Nanobody substitutions against a YokU family protein

The starting design is a 126-residue nanobody that sits against a helix and neighbouring loops of its target, a YokU family protein from Bacillaceae. Its CDR1 and CDR2 loops meet the helix, while CDR3 and several framework residues also reach the target's loops. All structures and binding effects here are computed, not measured.

Target sequence: MNCMWCENNQIKEAKKDCYWILPDGLSSVQILQVPALSCKNCGLYLTDEMNHEIDFALYTRNLPTRKKEILYEELINAPYKATF

Starting nanobody: QVQLVESGGGLVQPGGSLRLSCAASGFTNLFASAPLVGWFRQAPGQGLEAVAAILKKGGYIYYADSVKGRFTISRDNSKNTLYLQMNSLRAEDTAVYYCAAFVEDYYSPDGEKVYWGQGTLVTVSS

Here is the predicted structure of the unmutated complex.
Amino acid sequence: MNCMWCENNQIKEAKKDCYWILPDGLSSVQILQVPALSCKNCGLYLTDEMNHEIDFALYTRNLPTRKKEILYEELINAPYKATF
Amino acid sequence: QVQLVESGGGLVQPGGSLRLSCAASGFTNLFASAPLVGWFRQAPGQGLEAVAAILKKGGYIYYADSVKGRFTISRDNSKNTLYLQMNSLRAEDTAVYYCAAFVEDYYSPDGEKVYWGQGTLVTVSS
Repeated sequence: MNCMWCENNQIKEAKKDCYWILPDGLSSVQILQVPALSCKNCGLYLTDEMNHEIDFALYTRNLPTRKKEILYEELINAPYKATF
Repeated sequence: QVQLVESGGGLVQPGGSLRLSCAASGFTNLFASAPLVGWFRQAPGQGLEAVAAILKKGGYIYYADSVKGRFTISRDNSKNTLYLQMNSLRAEDTAVYYCAAFVEDYYSPDGEKVYWGQGTLVTVSS
């Protein structure tokens, strides 16, 4: 696997704490221990697909109101927003 | 008031195909404007699983790994309708399928607003 920024082929799996601006534009949440890629030259990054999967979870998962920090595992394991 | 109505479910043999439709009323251009629209399913005795979704941001399309290459989500904005084309059906695809539209973020004062359909049963059995 090559780095999306510099094409270096020494990419490792890693974890990263990420700040996410919410769709209302006014609030943010910190998502802890997000799966990421580590490039020797460029540091930690998420692919576009990884970023979109977090957006997907933030829309679809039923999360605690007003919590400022969420573990990634808590986010992806939360129940879906269901009214039935 | 907003209603989502699924159709197209039924009994089909393994390897067969079905096309699910979800028509929205009471909300003009719901599937064109909602930040996330998609299909979810619930098999007997199981929890709810996301199957496929369209995110307005970036035009990203999500598929569960179990359906990639077999299912295709699409929409027809002129008919305010969401579709799920299901090919190469397997017994494990047996479930009630729900369409949904997620229209507000999770910090909304009214809570997180989501519209759900009533569900349509898909049974894959020989």

Numbering is sequential along each chain, with no antibody scheme applied. Each round is built on and compared with the baseline, the best design so far, and its substitutions are kept only where stated.

1. Q: Binder Tyr60, in CDR2, rests against His52 on the target's helix. Is the Y60T variant a weaker or stronger partner? A: Much weaker, the prediction suggests. No reliable pose emerges, but threonine is probably too short to replace the ring's contact.

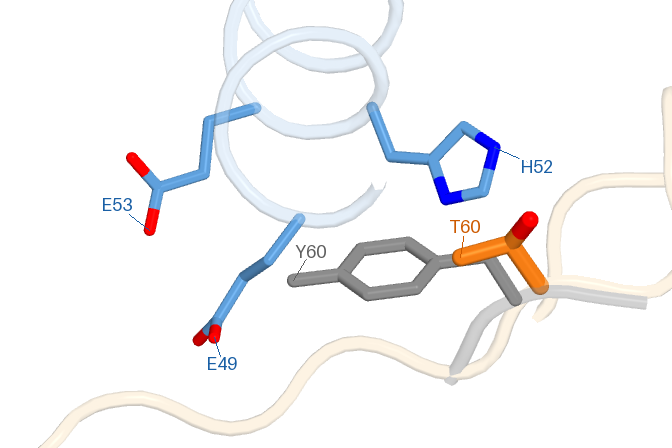
Y60T, with the old side chain gray, the new one orange, and target Glu49, His52 and Glu53 blue. In every panel, a dashed line is a polar contact in that particular model; the text counts only contacts that most of the models share.

2. Q: Does Y60H, which puts a different ring at the position facing target His52, disrupt association? A: Yes, predicted association is disrupted. The pose is again uncertain. Histidine costs less than threonine, hinting that a ring helps and that the larger tyrosine fits better.

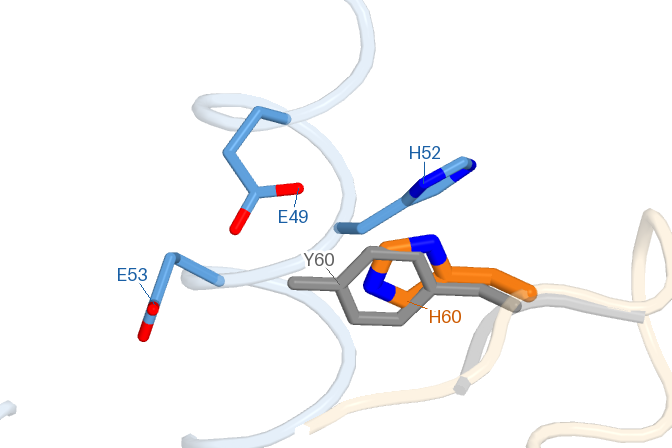
Y60H beside target Glu49, His52 and Glu53.

3. Q: Pro35 in CDR1 touches target Tyr59, and Tyr106 in CDR3 touches target Leu22 and Leu58. Would P35L/Y106F hurt the binder's grip? A: Yes, it is expected to weaken binding. Leu35 still meets Tyr59, but Phe106 finds no lasting contact. Losing proline's rigidity or tyrosine's hydroxyl could be responsible.

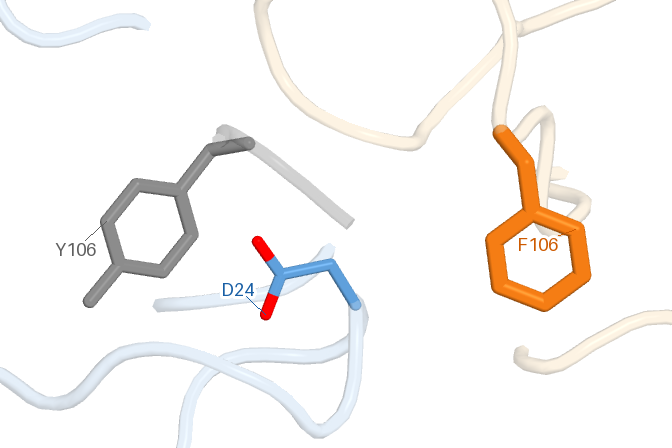
Y106F near target Asp24, with the old binder laid onto the new pose.

4. Q: In CDR3, Tyr106 lies against target Leu22 and Leu58, and Val114 against target Lys81. Does Y106K/V114A weaken or strengthen binding? A: It strengthens predicted binding, and the pair enters the baseline. Lys106 only grazes target Asp24 and Leu26, Ala114 just reaches Lys81, and binder Ala50 leaves target Tyr80. These sparser contacts do not explain the gain. A positive charge near Asp24 or reduced crowding near Lys81 might help, but neither substitution can be credited alone.

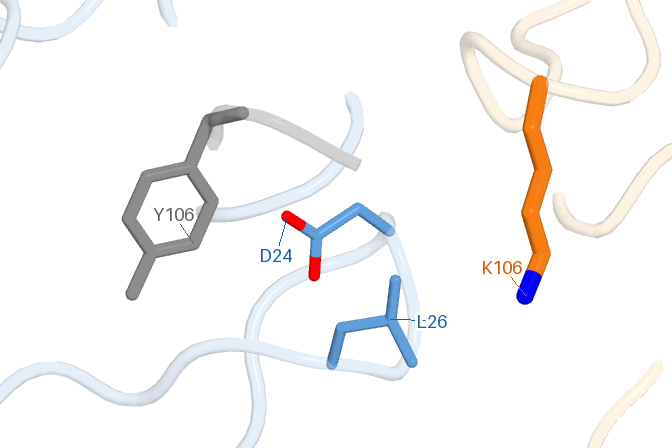
Y106K near target Asp24 and Leu26, with the old binder laid onto the new pose.

5. Q: In this baseline, CDR3's Glu104 sits against Pro23 in a target loop. How does E104Y alter the interaction? A: The modelled interaction is diminished. Tyr104 touches target Pro23, Asp24 and Tyr59, hydrogen bonding to the last, and binder Glu112 gains a salt bridge to target Lys81. The added contacts apparently fail to replace something glutamate provides.

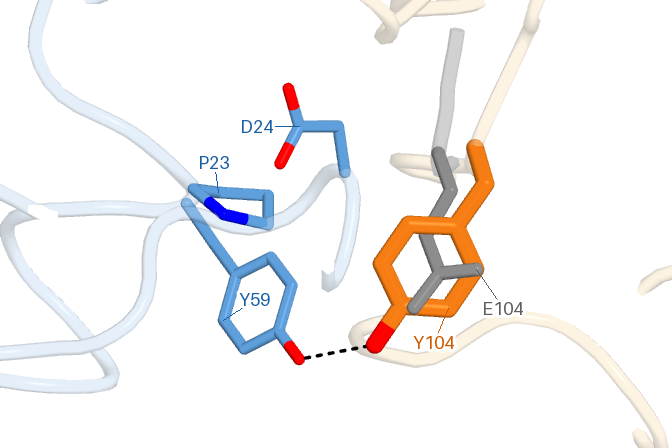
E104Y with target Pro23, Asp24 and Tyr59.

6. Q: Does E104W, replacing the same glutamate beside target Pro23 with tryptophan, disrupt association? A: Yes, computed association is disrupted. Trp104 contacts only Pro23, and binder Glu112 again pairs with target Lys81. The large ring may be left mostly exposed, where a charged group would be more comfortable.

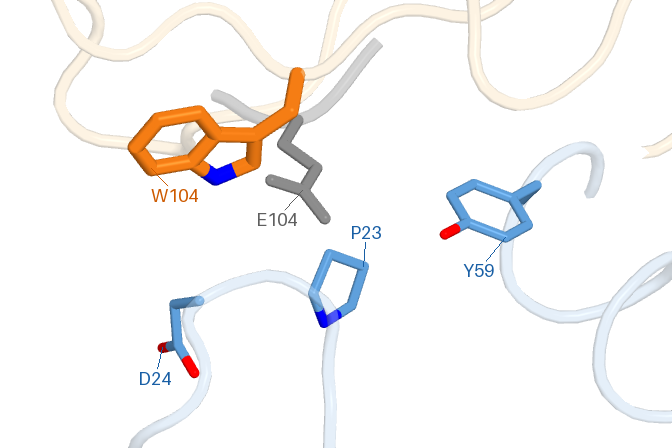
E104W with target Pro23, Asp24 and Tyr59.

7. Q: Leu36 in CDR1 nestles among target Phe56, Tyr59 and Thr60, while binder Ala114 skims target Lys81. Would L36D/A114L hurt the grip? A: Yes, it is predicted to weaken binding greatly. The binder cannot be placed with confidence. Burying aspartate's charge against an aromatic patch is a plausible cause, although Leu114 may contribute.

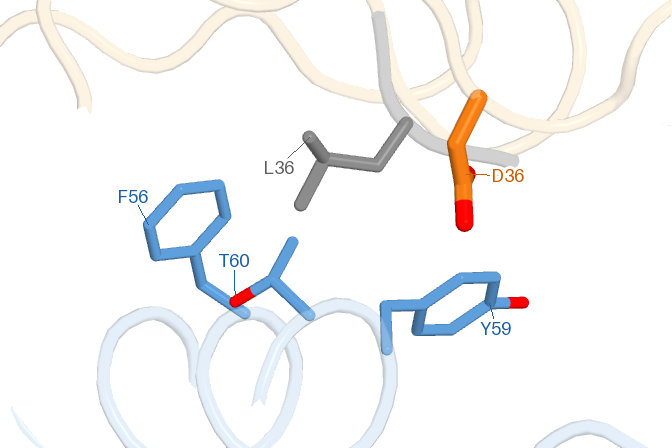
L36D with target Phe56, Tyr59 and Thr60.

8. Q: E104M swaps the glutamate touching target Pro23 for a flexible, uncharged side chain. Does it weaken or strengthen binding? A: It weakens predicted binding. Met104 reaches target Pro23 and Asp24, and binder Glu112 bridges to target Lys81. Similar length and flexibility seem insufficient without the carboxylate.

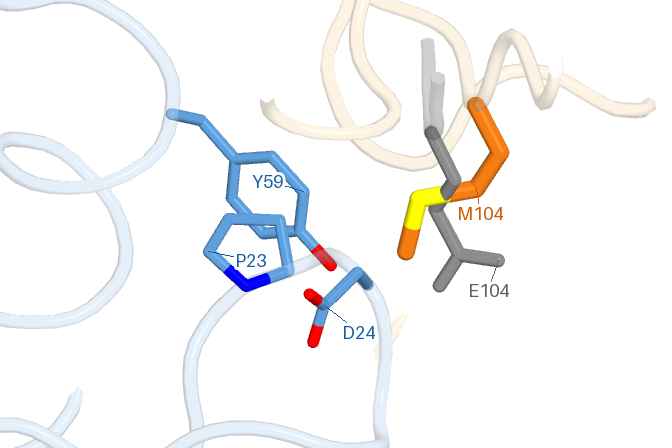
E104M with target Pro23, Asp24 and Tyr59.

9. Q: How does E104H, which trades that glutamate on target Pro23 for a polar ring, alter the interaction? A: The computed interaction is diminished. His104 touches target Pro23 and Tyr59 and hydrogen bonds to the Pro23 backbone. These contacts leave the loss unexplained.

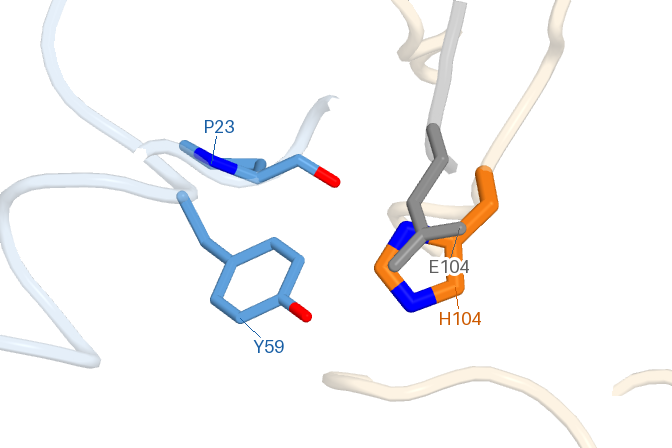
E104H with target Pro23 and Tyr59.

10. Q: Binder Pro35 leans on Tyr59 of the target's helix. Is the P35A variant a weaker or stronger partner? A: Weaker, by prediction. Ala35 keeps that contact and binder Ala114 settles against target Lys81, but framework Trp116 loses its packing with target Lys81 and Ala82. Proline may hold CDR1 in a useful shape, which would also fit round 3.

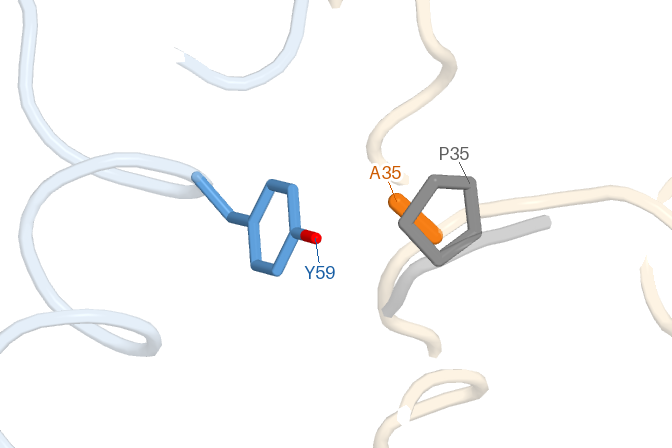
P35A beside target Tyr59.

11. Q: Binder Glu104 contacts target Pro23. Is E104T, with its short polar side chain, a weaker or stronger partner? A: Weaker, as modelled. Thr104 retains the contact, and binder Glu112 pairs with target Lys81. Every replacement tried here removes a negative charge, so that charge may matter even without a visible salt bridge.

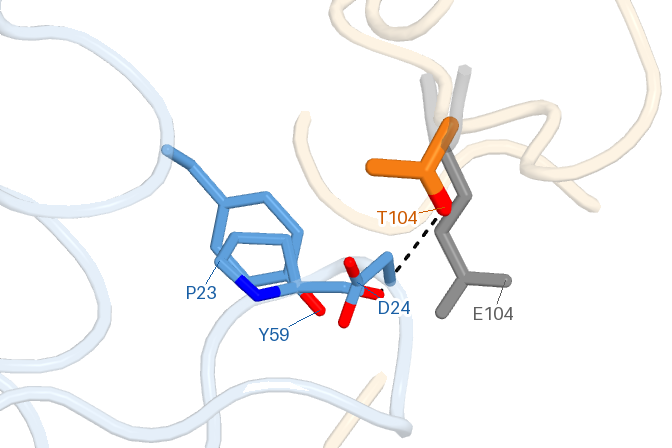
E104T with target Pro23, Asp24 and Tyr59.

12. Q: Tyr62 in CDR2 presses on target Phe56, and binder Ala114 lightly touches target Lys81. Does Y62N/A114I disrupt association? A: Yes, predicted association is severely disrupted. Asn62 still meets Phe56 and hydrogen bonds to target Glu53, Ile114 contacts Lys81, and binder Ala50 regains target Tyr80. However, binder Phe102 and Trp116 both lose Lys81, including Trp116's hydrogen bond to its backbone. Isoleucine may displace these neighbours, and losing the ring at 62 may add to the cost.

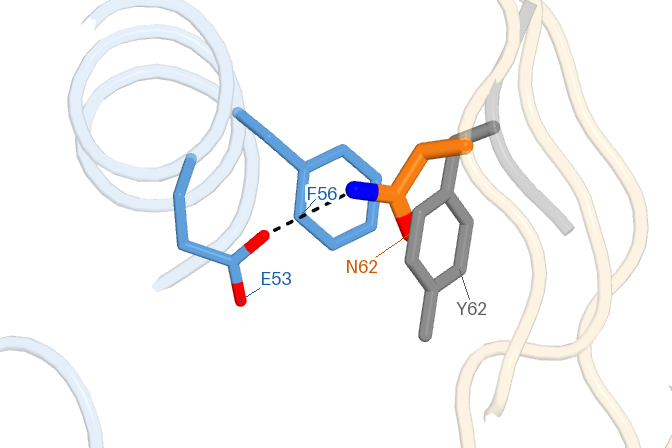
Y62N with target Glu53 and Phe56.

13. Q: Glu112 in CDR3 has no consistent target contact in the baseline. Would E112Y hurt the grip? A: No, it is predicted to improve it, and E112Y joins the baseline. Tyr112 lies against target Pro23, Leu58 and Tyr59, while binder Asp110 gains a salt bridge to target Lys81. The ring probably fills a largely nonpolar space between the target's loop and helix.

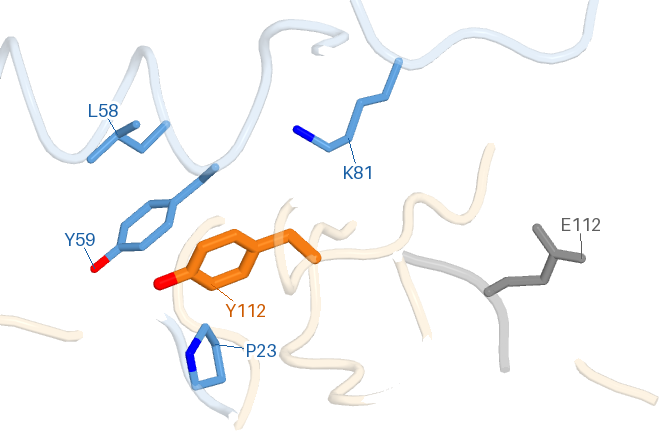
E112Y with target Pro23, Leu58, Tyr59 and Lys81, with the old binder laid onto the new pose.

14. Q: Next door in CDR3, Gly111 brushes target Pro23. Does G111R weaken or strengthen binding? A: It sharply weakens computed binding. Arg111 lies against target Asp24 and forms a salt bridge with it, so the cost presumably arises elsewhere. The loop may need glycine's small size or backbone freedom.

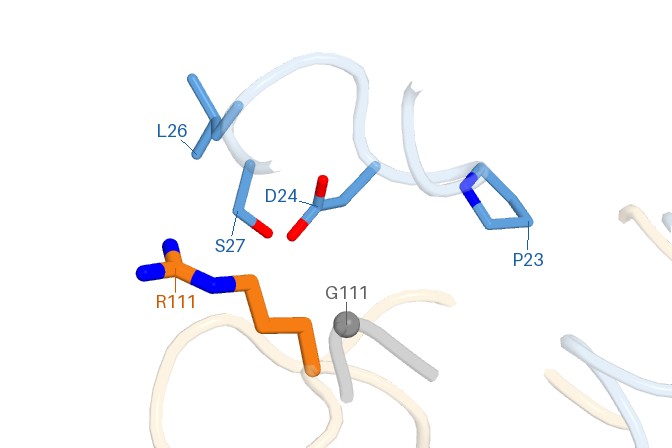
G111R with target Pro23, Asp24, Leu26 and Ser27.

15. Q: Binder Ala114 now rests against target Lys81. How does A114K alter the interaction? A: The predicted interaction is greatly diminished. Lys114 still touches Lys81, but binder Trp116 loses its hydrogen bond there and binder Glu104 leaves target Pro23. New contacts from binder Ala50 to target Tyr80 and binder Leu55 to target Asp55 do not compensate. Charge repulsion and crowding are likely causes, and the same hydrogen bond disappears in the Ile114 variant.

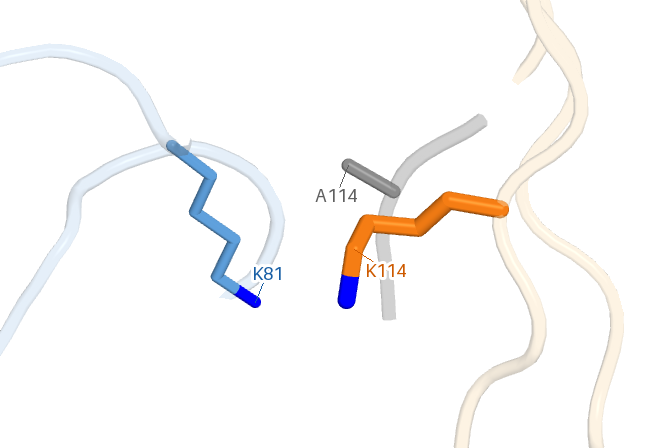
A114K beside target Lys81.

16. Q: Binder Leu36 contacts target Phe56, Tyr59 and Thr60. Is the L36V variant a weaker or stronger partner? A: Weaker, the modelling suggests. Val36 keeps these partners, but the interface shifts. Binder Tyr98, Phe102 and Glu104 lose target Phe84, Tyr59 and Pro23, respectively, while gains include a salt bridge from binder Lys68 to target Glu49. The shorter valine may make the binder resettle to reach the helix.

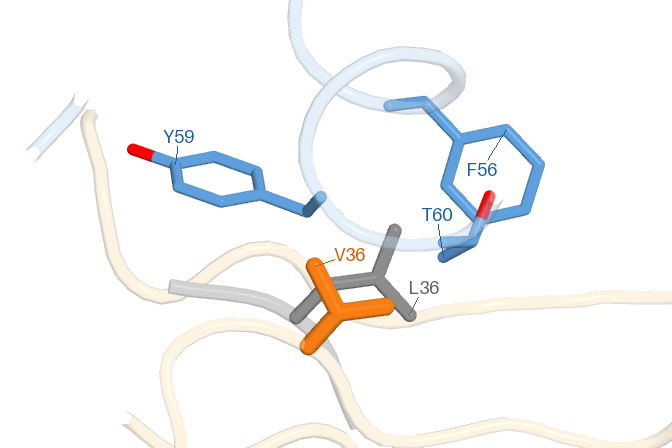
L36V with target Phe56, Tyr59 and Thr60.

17. Q: Asp110 in CDR3 touches target Leu63 and forms a salt bridge with target Lys81. Does D110M disrupt association? A: No, predicted association is promoted, and D110M joins the baseline. Met110 fits among target Leu22, Val29, Leu63, Arg66 and Lys67. Binder Pro109 gains contact with target Pro64, and its backbone hydrogen bonds to target Arg66. Burying methionine among nonpolar residues and the carbon stems of basic ones seems to outweigh the lost salt bridge.

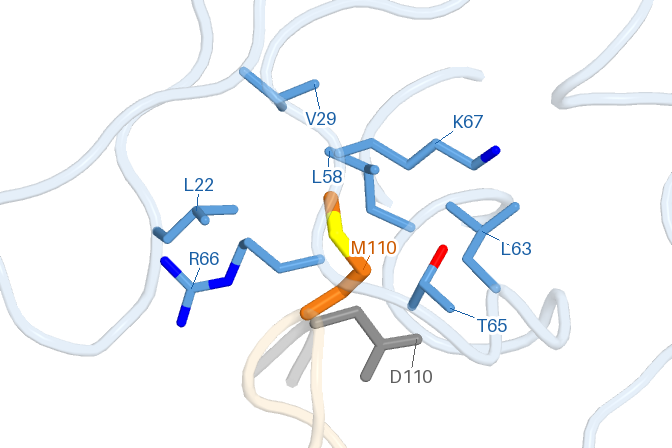
D110M with target Leu22, Val29, Leu58, Leu63, Thr65, Arg66 and Lys67.

The best design overall carries Y106K/D110M/E112Y/V114A. It is predicted to bind far better than the start, and its interface is modelled with confidence.

Final nanobody: QVQLVESGGGLVQPGGSLRLSCAASGFTNLFASAPLVGWFRQAPGQGLEAVAAILKKGGYIYYADSVKGRFTISRDNSKNTLYLQMNSLRAEDTAVYYCAAFVEDKYSPMGYKAYWGQGTLVTVSS

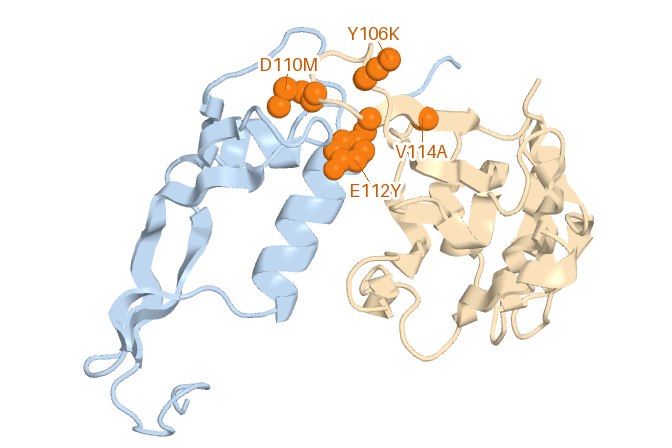
The whole final complex, with the target pale blue, the binder pale orange, and side chains that differ from the start as orange spheres.

Against this target, the predictions favor nonpolar and aromatic cover for the helix: binder Pro35 and Leu36 around target Tyr59, Tyr60 on target His52, and probably Tyr62 on target Phe56. The binder's framework residues Phe40, Leu48, Tyr98 and Trp116, none of them varied, cover the target's tail from Tyr80 to Phe84.

In CDR3, they favor a flexible hydrophobic side chain at 110, glycine at 111, an aromatic ring at 112 and glutamate at 104. Lys106 and Ala114 are supported as a pair. They argue against shortening binder residue 36 or 60, placing arginine at 111, or bringing a long, positive side chain to 114 beside target Lys81. An added hydrogen bond or salt bridge is no guarantee of better predicted binding, whereas both single substitutions that help add packing on the target's nonpolar surface.